Interviewer: What is the target?

Designer: A Rho-binding antiterminator from Bacteroidota. The site spans strands, neighbouring loops and a little helix.

Interviewer: The target sequence is: MATAPYKPISCSFYDELEAHATTGQPCTLTYRTEPDTPPSTYHGIIQDLYIRDKVEYLRLQDGFELRLDNLLALDDKELRNYC

The starting binder, a nanobody, is: EVQLLESGGGEVQPGGSLRLSCAASGFTVSTSLMSWYRQAPGKQREWVSTILPGGSTYYAESVKGRFTISRDNAKNTLYLQMSSLRAEDTAVYYCAANILYGYDYDYPGGILRQYWGQGTLVTVKP

Predicted structure:
Amino acid sequence: MATAPYKPISCSFYDELEAHATTGQPCTLTYRTEPDTPPSTYHGIIQDLYIRDKVEYLRLQDGFELRLDNLLALDDKELRNYC
Amino acid sequence: EVQLLESGGGEVQPGGSLRLSCAASGFTVSTSLMSWYRQAPGKQREWVSTILPGGSTYYAESVKGRFTISRDNAKNTLYLQMSSLRAEDTAVYYCAANILYGYDYDYPGGILRQYWGQGTLVTVKP
């Protein structure tokens, strides 16, 4: 099944995610996986960031995984406010 | 005590416009995830629009380009500007606030509490 083409997130937003993964700081993610659904939130600790088939993902310590282009915010830092 | 009070509903002709208001008390609108939902008679409640604390806005495809979510932080009030209204927009419109409470290792996704208003009716005449 083909998925929507991946659009990389901004470098500065990616850096924020990487910093959280490095420090193990608890965070809240705001995201949306389908266009006609409300934004959702999920709280956890980012375990790592990885690339699979040219798509960037994050994984939380509890196993929750998310495409980075589905992210809307990390804590109070909103994606649309980044370059 | 958290309260959400919708107003501004009424009857309108197709193609017309309305602005809904949601006056909030007991919390700060500008620091909360604020949404509009609607429920037509006999149908499931559906999401309409969301504004994030930083001002980013999101819309359901059915209303994109016709509805605009906004807020006035000084009045602690959420708005929905509706234009190009159609019969299928007839519904009770609800204001909602989402507040994320707590995190621990037993609740890795956190505890989300959602507050709702009583709704305001929008009727688009056929």
């Amino acid at each position: 099944m083909a998925t929507a083409p991946y659009k990389p997130i901004s470098c500065s937003f990616y850096d924020e995610l990487e910093a959280h993964a490095t420090t193990g700081q608890p965070c809240t993610l705001t995201y949306r996986t389908e266009p006609d659904t409300p934004p959702s939130t999920y709280h956890g600790i980012i375990q790592d960031l990885y690339i699979r088939d040219k798509v960037e993902y994050l994984r939380l310590q509890d196993g929750f995984e998310l495409r980075l282009d589905n992210l809307l915010a990390l804590d109070d830092k909103e994606l649309r406010n980044y370059c | 005590e958290v309260q959400l009070l919708e107003s501004g509903g009424g009857e309108v002709q197709p193609g017309g416009s309305l602005r809904l208001s949601c006056a909030a008390s007991g919390f700060t609108v500008s620091t909360s995830l604020m949404s509009w939902y609607r429920q037509a008679p006999g149908k499931q409640r559906e999401w309409v629009s969301t504004i994030l604390p930083g001002g980013s806005t999101y819309y359901a495809e059915s209303v994109k380009g016709r509805f605009t979510i906004s807020r006035d932080n000084a009045k602690n009030t959420l708005y929905l500007q509706m234009s190009s209204l159609r019969a299928e927009d007839t519904a009770v419109y609800y204001c909602a606030a989402n507040i994320l409470y707590g995190y621990d290792y037993d609740y890795p996704g956190g505890i989300l509490r959602q507050y709702w208003g009583q709704g305001t009716l929008v009727t688009v005449k056929p």

How do they meet?

Designer: Numbering sequentially along each chain, without an antibody scheme, the binder's CDR2 meets target E78 and R80, while its framework W47 covers the target loop from D36 to P39. All structures and effects here come from computed predictions of the interface, not measurements.

Interviewer: The starting design is our template until a candidate beats it. Its CDR2 L52 rests against target T30 and E78, and CDR3 G110 grazes target H43. What would you anticipate from L to N at position 52 with G to R at 110?

Designer: A large predicted decline, with no dependable pose. Losing leucine's nonpolar packing may matter, but either mutation could be responsible.

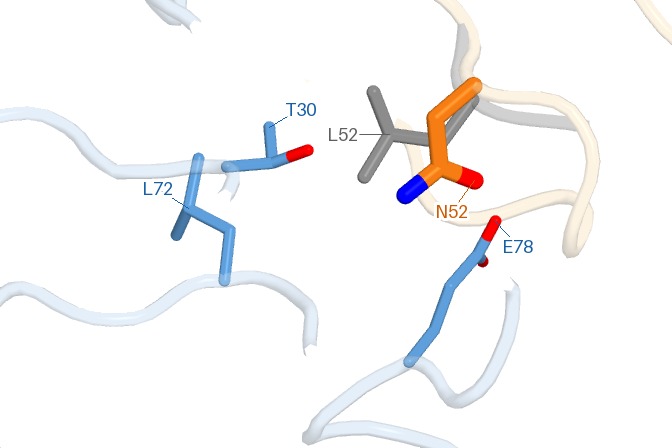
L to N at position 52, overlaid on the template pose, with the old side chain gray, the new orange, and target T30, L72 and E78 blue. Only one of the repeated predictions is pictured each time, with dashes for its possible hydrogen bonds; the text follows the consensus of the predictions, so the two can differ.

Interviewer: CDR2 S56 hydrogen-bonds to target E78 through both backbone and side chain, and touches R80. Your verdict on S to W at position 56?

Designer: Detrimental, as modelled. The binder's placement becomes uncertain, possibly because a small bonding hydroxyl gives way to a bulky ring.

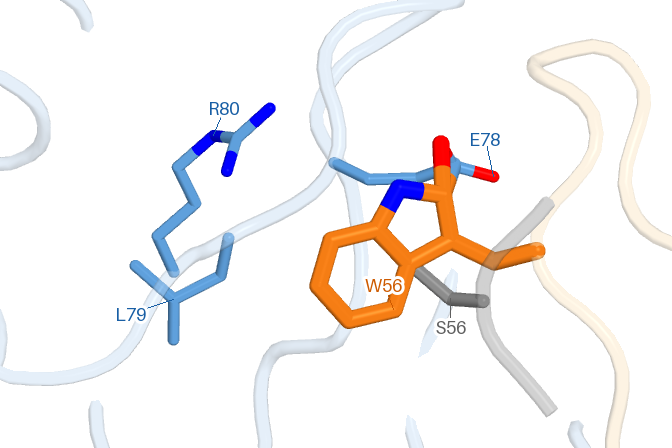
S to W at position 56, near target E78, L79 and R80.

Interviewer: CDR2 G54 makes a backbone hydrogen bond to target E78. Does G to Y at position 54 give better affinity than the template has?

Designer: No, far poorer predicted affinity, and no clear pose. This turn may need glycine's small size or backbone freedom.

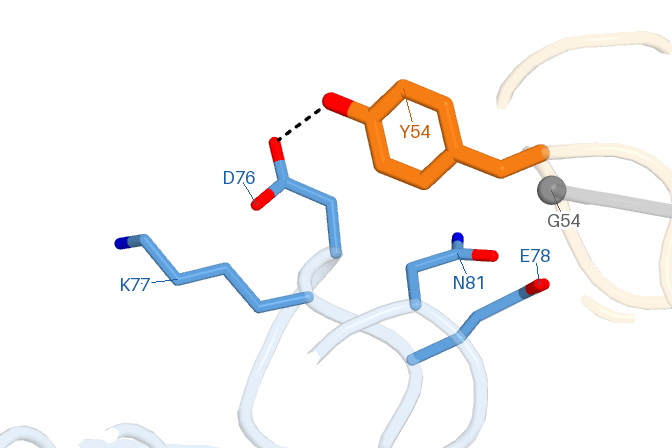
G to Y at position 54, near target D76, K77, E78 and N81.

Interviewer: Binder S56 bonds to target E78, and CDR3 L100 brushes target T28 and H43. With S to E at position 56 and L to A at 100, would binding suffer?

Designer: Yes, predicted binding suffers badly, leaving no reliable contacts to read. Repulsion from target E78 is plausible, though the alanine's effect isn't separated.

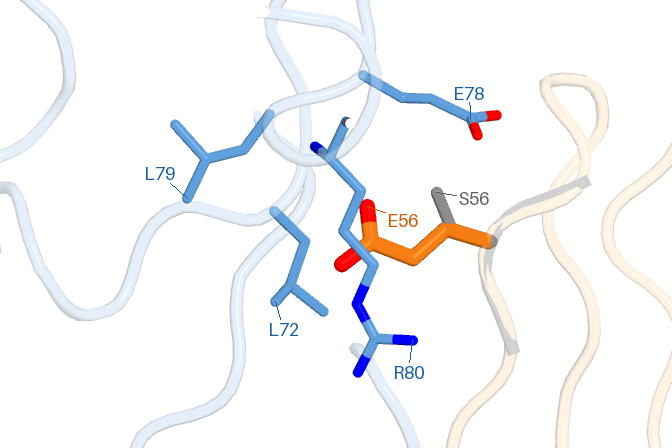
S to E at position 56, overlaid on the template pose near target L72, E78 and R80.

Interviewer: Binder L52 lies against target T30 and E78, with L100 skimming target T28 and H43. Should I expect a boost from L to Y at position 52 and L to I at 100?

Designer: No, expect a steep decline. No convincing pose emerges. Tyrosine might crowd the CDR2 contact, but isoleucine could contribute too.

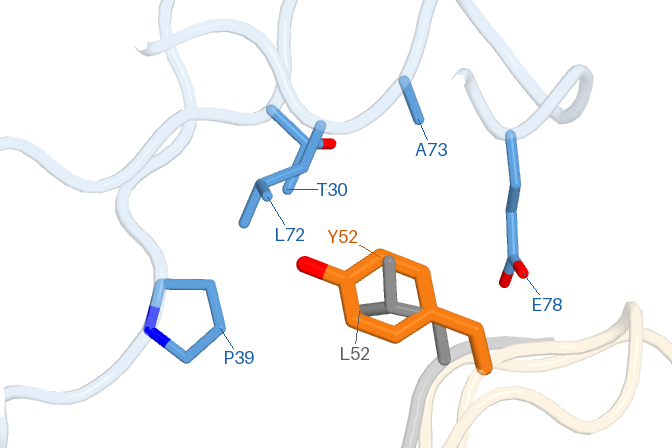
L to Y at position 52, near target T30, P39, L72 and E78.

Interviewer: Binder L100 and G110 both lightly touch target H43. Suppose we had L to Q at position 100 and G to Q at 110. Would it be a poorer binder?

Designer: No, it is predicted to be about as good, so the template stays. Q100 grazes target T28, and Q110 target T41, Y42 and H43. Such glancing contacts probably add little.

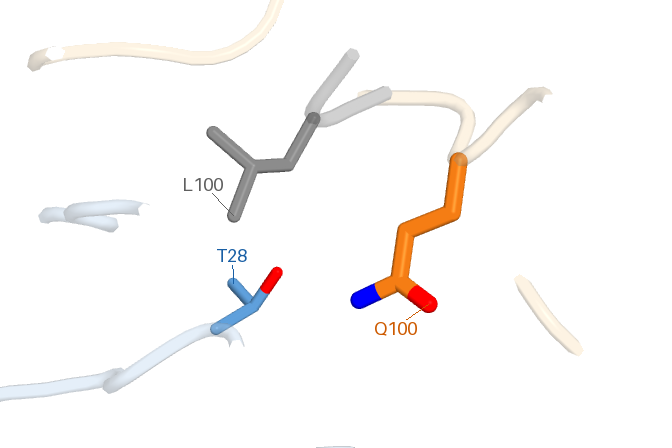
L to Q at position 100, near target T28, with the template overlaid on the new pose.

Interviewer: CDR1 L33 just reaches target T41, while binder S56 bonds to target E78. What would you anticipate from L to T at position 33 with S to D at 56?

Designer: A large computed decline, without a settled pose. Again an acid beside target E78 is suspect, and again a second mutation clouds the cause.

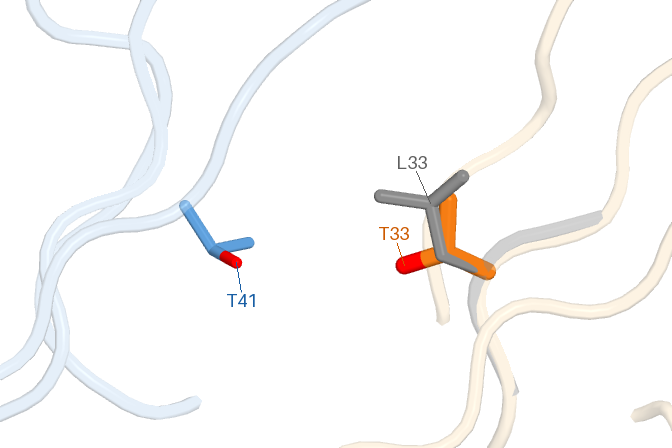
L to T at position 33, overlaid on the template pose near target T41.

Interviewer: CDR2 T50 sits against target P39. Verdict on T to H at position 50?

Designer: Strongly detrimental in the prediction, with the docking unresolved. The space beside that proline may be too tight for histidine's ring.

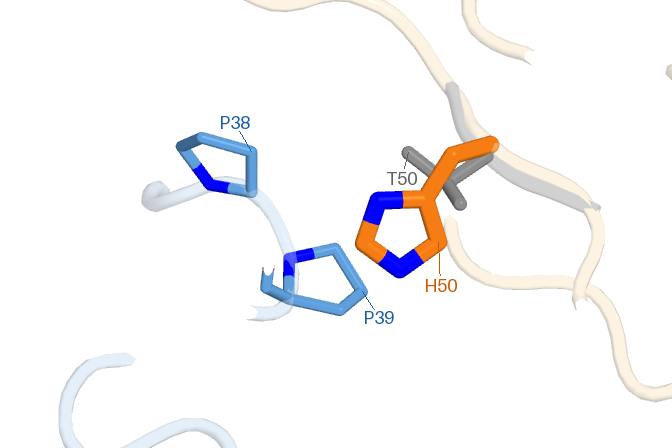
T to H at position 50, overlaid on the template pose near target P38 and P39.

Interviewer: Binder S56 contacts target E78 and R80, while CDR3 I111 has no consistent partner. Does S to W at position 56 with I to Q at 111 give better affinity?

Designer: Yes, better predicted affinity, and this becomes the template. The pose shifts. W56 lies against target E78 and R80 and hydrogen-bonds to E78 and N81. Q111 hydrogen-bonds to target Y31 and touches Y42. Binder G110 now pairs backbones with target H43, and binder L112 meets target T28 and Y42. Since tryptophan alone hurts, glutamine's polar amide probably helps anchor a pose that accommodates it.

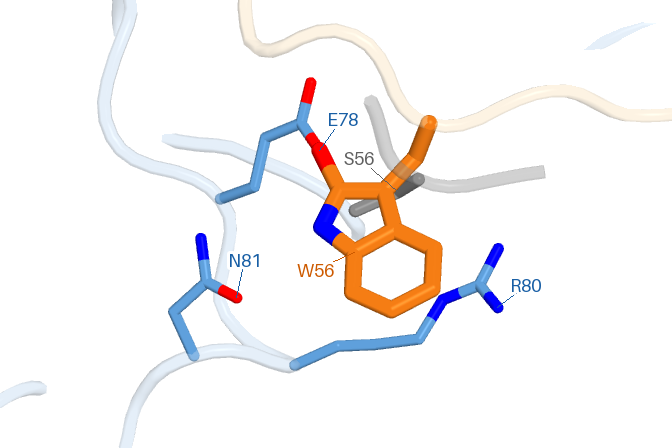
S to W at position 56, near target E78, R80 and N81.

Interviewer: CDR2 Y58 contacts target R32, P39, L72 and R80. With Y to L at position 58, would binding suffer?

Designer: No, predicted binding improves greatly, making this the new template. L58 keeps only target P39. Binder W56 loses a hydrogen bond to target E78, and binder L52 its contact there. But binder W56 now reaches target L72, binder L33 target P39, and binder P108 target G44. A smaller nonpolar side chain seems to let its neighbours settle in.

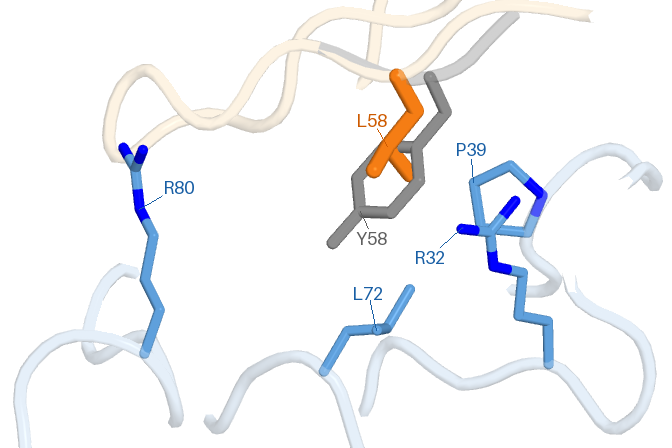
Y to L at position 58, near target R32, P39, L72 and R80.

Interviewer: Binder W56 now covers target L72, E78 and R80, with a backbone bond to E78. Should I expect W to T at position 56 to boost binding?

Designer: No, expect a decline. Threonine hydrogen-bonds to target E78 and R80 but misses L72, and some contacts with target T41 and H43 disappear. In this pose, broad packing appears worth more than extra hydrogen bonds.

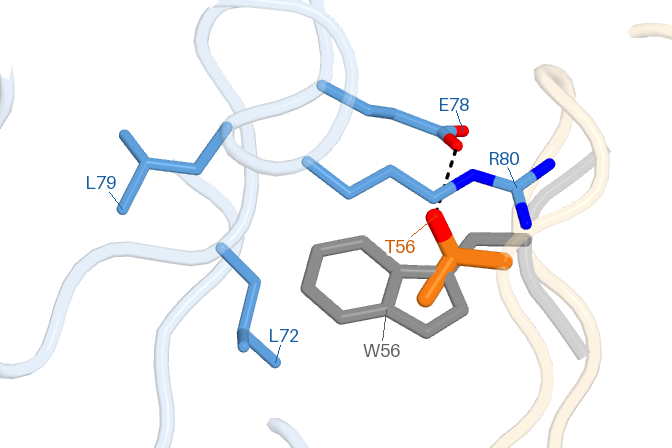
W to T at position 56, near target L72, E78, L79 and R80.

Interviewer: Binder G110 pairs backbones with target H43. Suppose G to D at position 110 were present. Would this be a poorer binder?

Designer: Yes, a poorer one, as modelled. The backbone bond survives, but binder L33, L100 and P108 lose their packing against target T41, H43 and G44, respectively. The added charged side chain may unsettle the loop's fit.

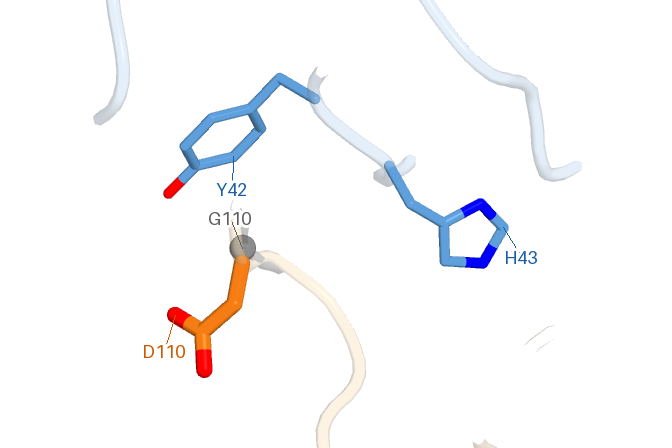
G to D at position 110, near target Y42 and H43.

Interviewer: Binder G54 and G110 bond through their backbones to target E78 and H43, respectively. Does G to K at position 54 with G to W at 110 improve affinity?

Designer: No, computed affinity is far poorer. Both bonds persist, and K54 adds a salt bridge to target D76 and a backbone bond to R80. However, binder G55 and W56 lose their backbone bonds to target E78, and binder P108 leaves target G44. Distortion of the CDR2 turn may outweigh the gains, though neither mutation is isolated.

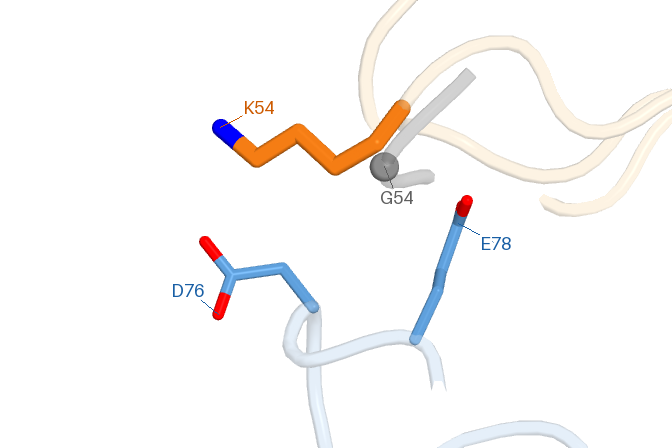
G to K at position 54, near target D76 and E78.

Interviewer: CDR3 D104 only brushes target H43. With D to N at position 104, would binding suffer?

Designer: No, it is predicted to hold steady, and the template stays. N104 has no lasting contact, binder P108 leaves target G44, and binder G109 loses its backbone bond to target H43. The charge seems dispensable, though the contacts don't explain why those losses are tolerated.

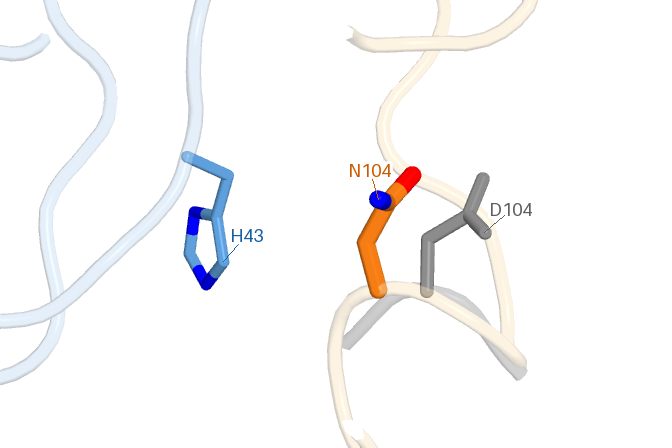
D to N at position 104, near target H43.

Interviewer: Binder L58 rests on target P39. Should I expect a boost from L to N at position 58?

Designer: No, expect a sharp decline, with no trustworthy pose. Asparagine is near leucine's size but polar, suggesting this spot needs nonpolar packing as well as compactness.

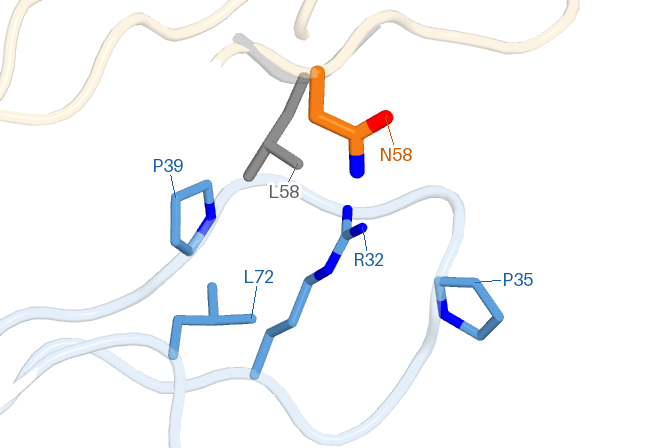
L to N at position 58, overlaid on the template pose near target R32, P35, P39 and L72.

Interviewer: Binder L33 touches target P39 and T41. Suppose it changed from L to F at position 33. Would the binder be poorer?

Designer: Yes, much poorer in the prediction. F33 keeps both contacts and adds target T30, while CDR3 gains packing against target P26 and T28. But binder N98 loses its hydrogen bond to target T41, and binder E61 and L100 lose packing against target D36 and H43. The ring may wedge the surfaces out of alignment.

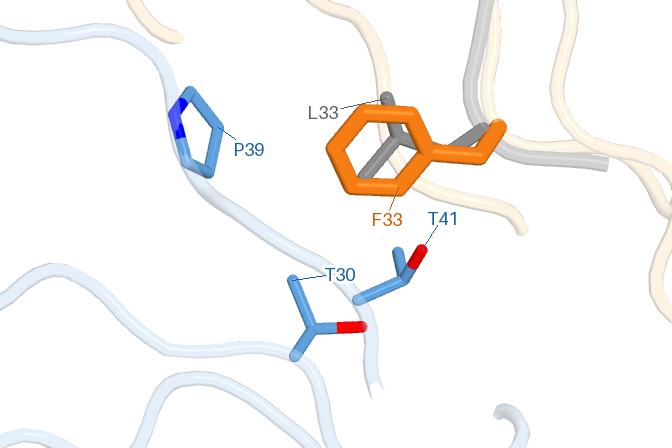
L to F at position 33, near target T30, P39 and T41.

Interviewer: Binder Q111 bonds to target Y31 and lies against Y42. What would you anticipate from Q to I at position 111?

Designer: A predicted decline. Isoleucine finds no stable partner, binder G109 and L112 lose backbone bonds to target H43 and T41, and binder P108 leaves target G44. This reversal isolates glutamine's contribution, which is probably to hold CDR3 along the target strand.

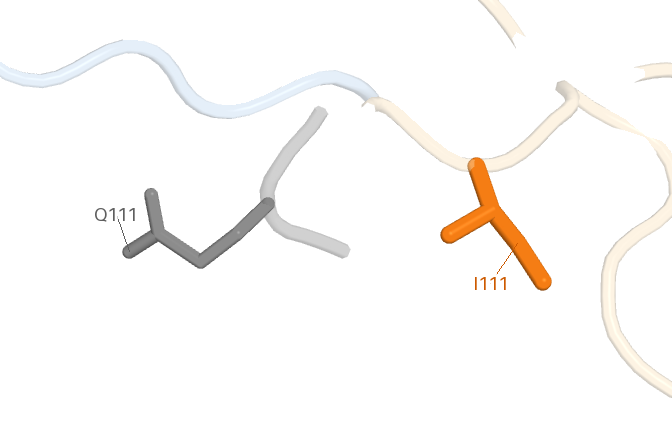
Q to I at position 111, with the template overlaid on the new pose and no target residue close enough to draw.

Interviewer: Binder W56 covers target L72, E78 and R80, and binder L58 meets target P39. Verdict on W to Y at position 56 with L to S at 58?

Designer: Severely detrimental, as computed, and the binder can't be placed with confidence. Both mutations remove nonpolar surface, a likely cause, but their shares are unknown.

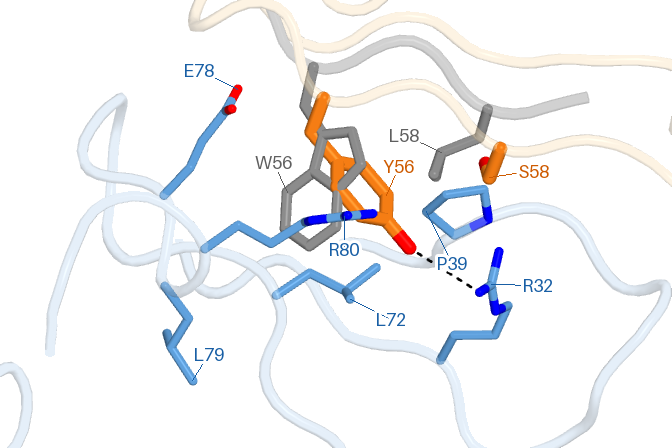
W to Y at position 56 and L to S at 58, near target R32, P39, L72, E78 and R80.

Interviewer: Which candidate is best overall?

Designer: The one with S to W at position 56, Y to L at 58 and I to Q at 111. It is predicted to bind far better than the start, with a confidently modelled interface.

Its sequence is: EVQLLESGGGEVQPGGSLRLSCAASGFTVSTSLMSWYRQAPGKQREWVSTILPGGWTLYAESVKGRFTISRDNAKNTLYLQMSSLRAEDTAVYYCAANILYGYDYDYPGGQLRQYWGQGTLVTVKP

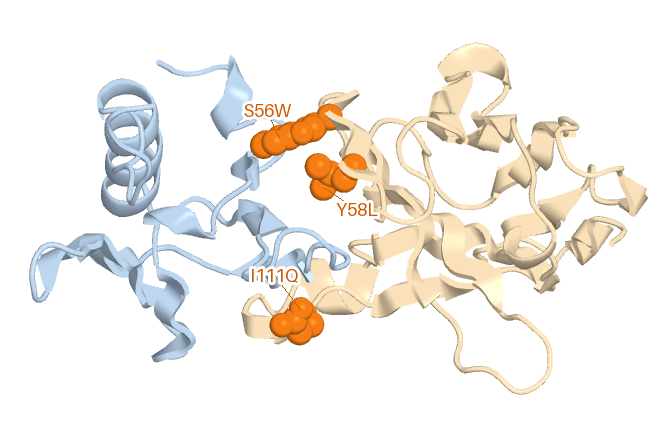
The final complex, with the target pale blue, the binder pale orange and the mutated side chains as orange spheres.

Interviewer: So what does this target want from a binder?

Designer: The predictions favor three connected contacts. Around target E78, they favor backbone hydrogen bonds from binder G54, G55 and W56, with the broad tryptophan covering target L72 and R80 and binder L52 against target T30. That tryptophan appears useful only alongside Q111.

Around target P38 and P39, they favor the binder's framework aromatics Y37 and W47, a small threonine at 50, and leucines at 33 and 58.

Along target T41 to H43, they favor backbone pairing by binder G109, G110 and L112, supported by binder N98 bonding to target T41 and the polar Q111 to target Y31.

They disfavor larger rings at binder positions 33, 50 and 54, tyrosine or asparagine at 58, aspartate at 110 in the paired loop and, less certainly, acids at 56 or replacements for L52. An extra contact seems to help little when it costs the neighbours their fit.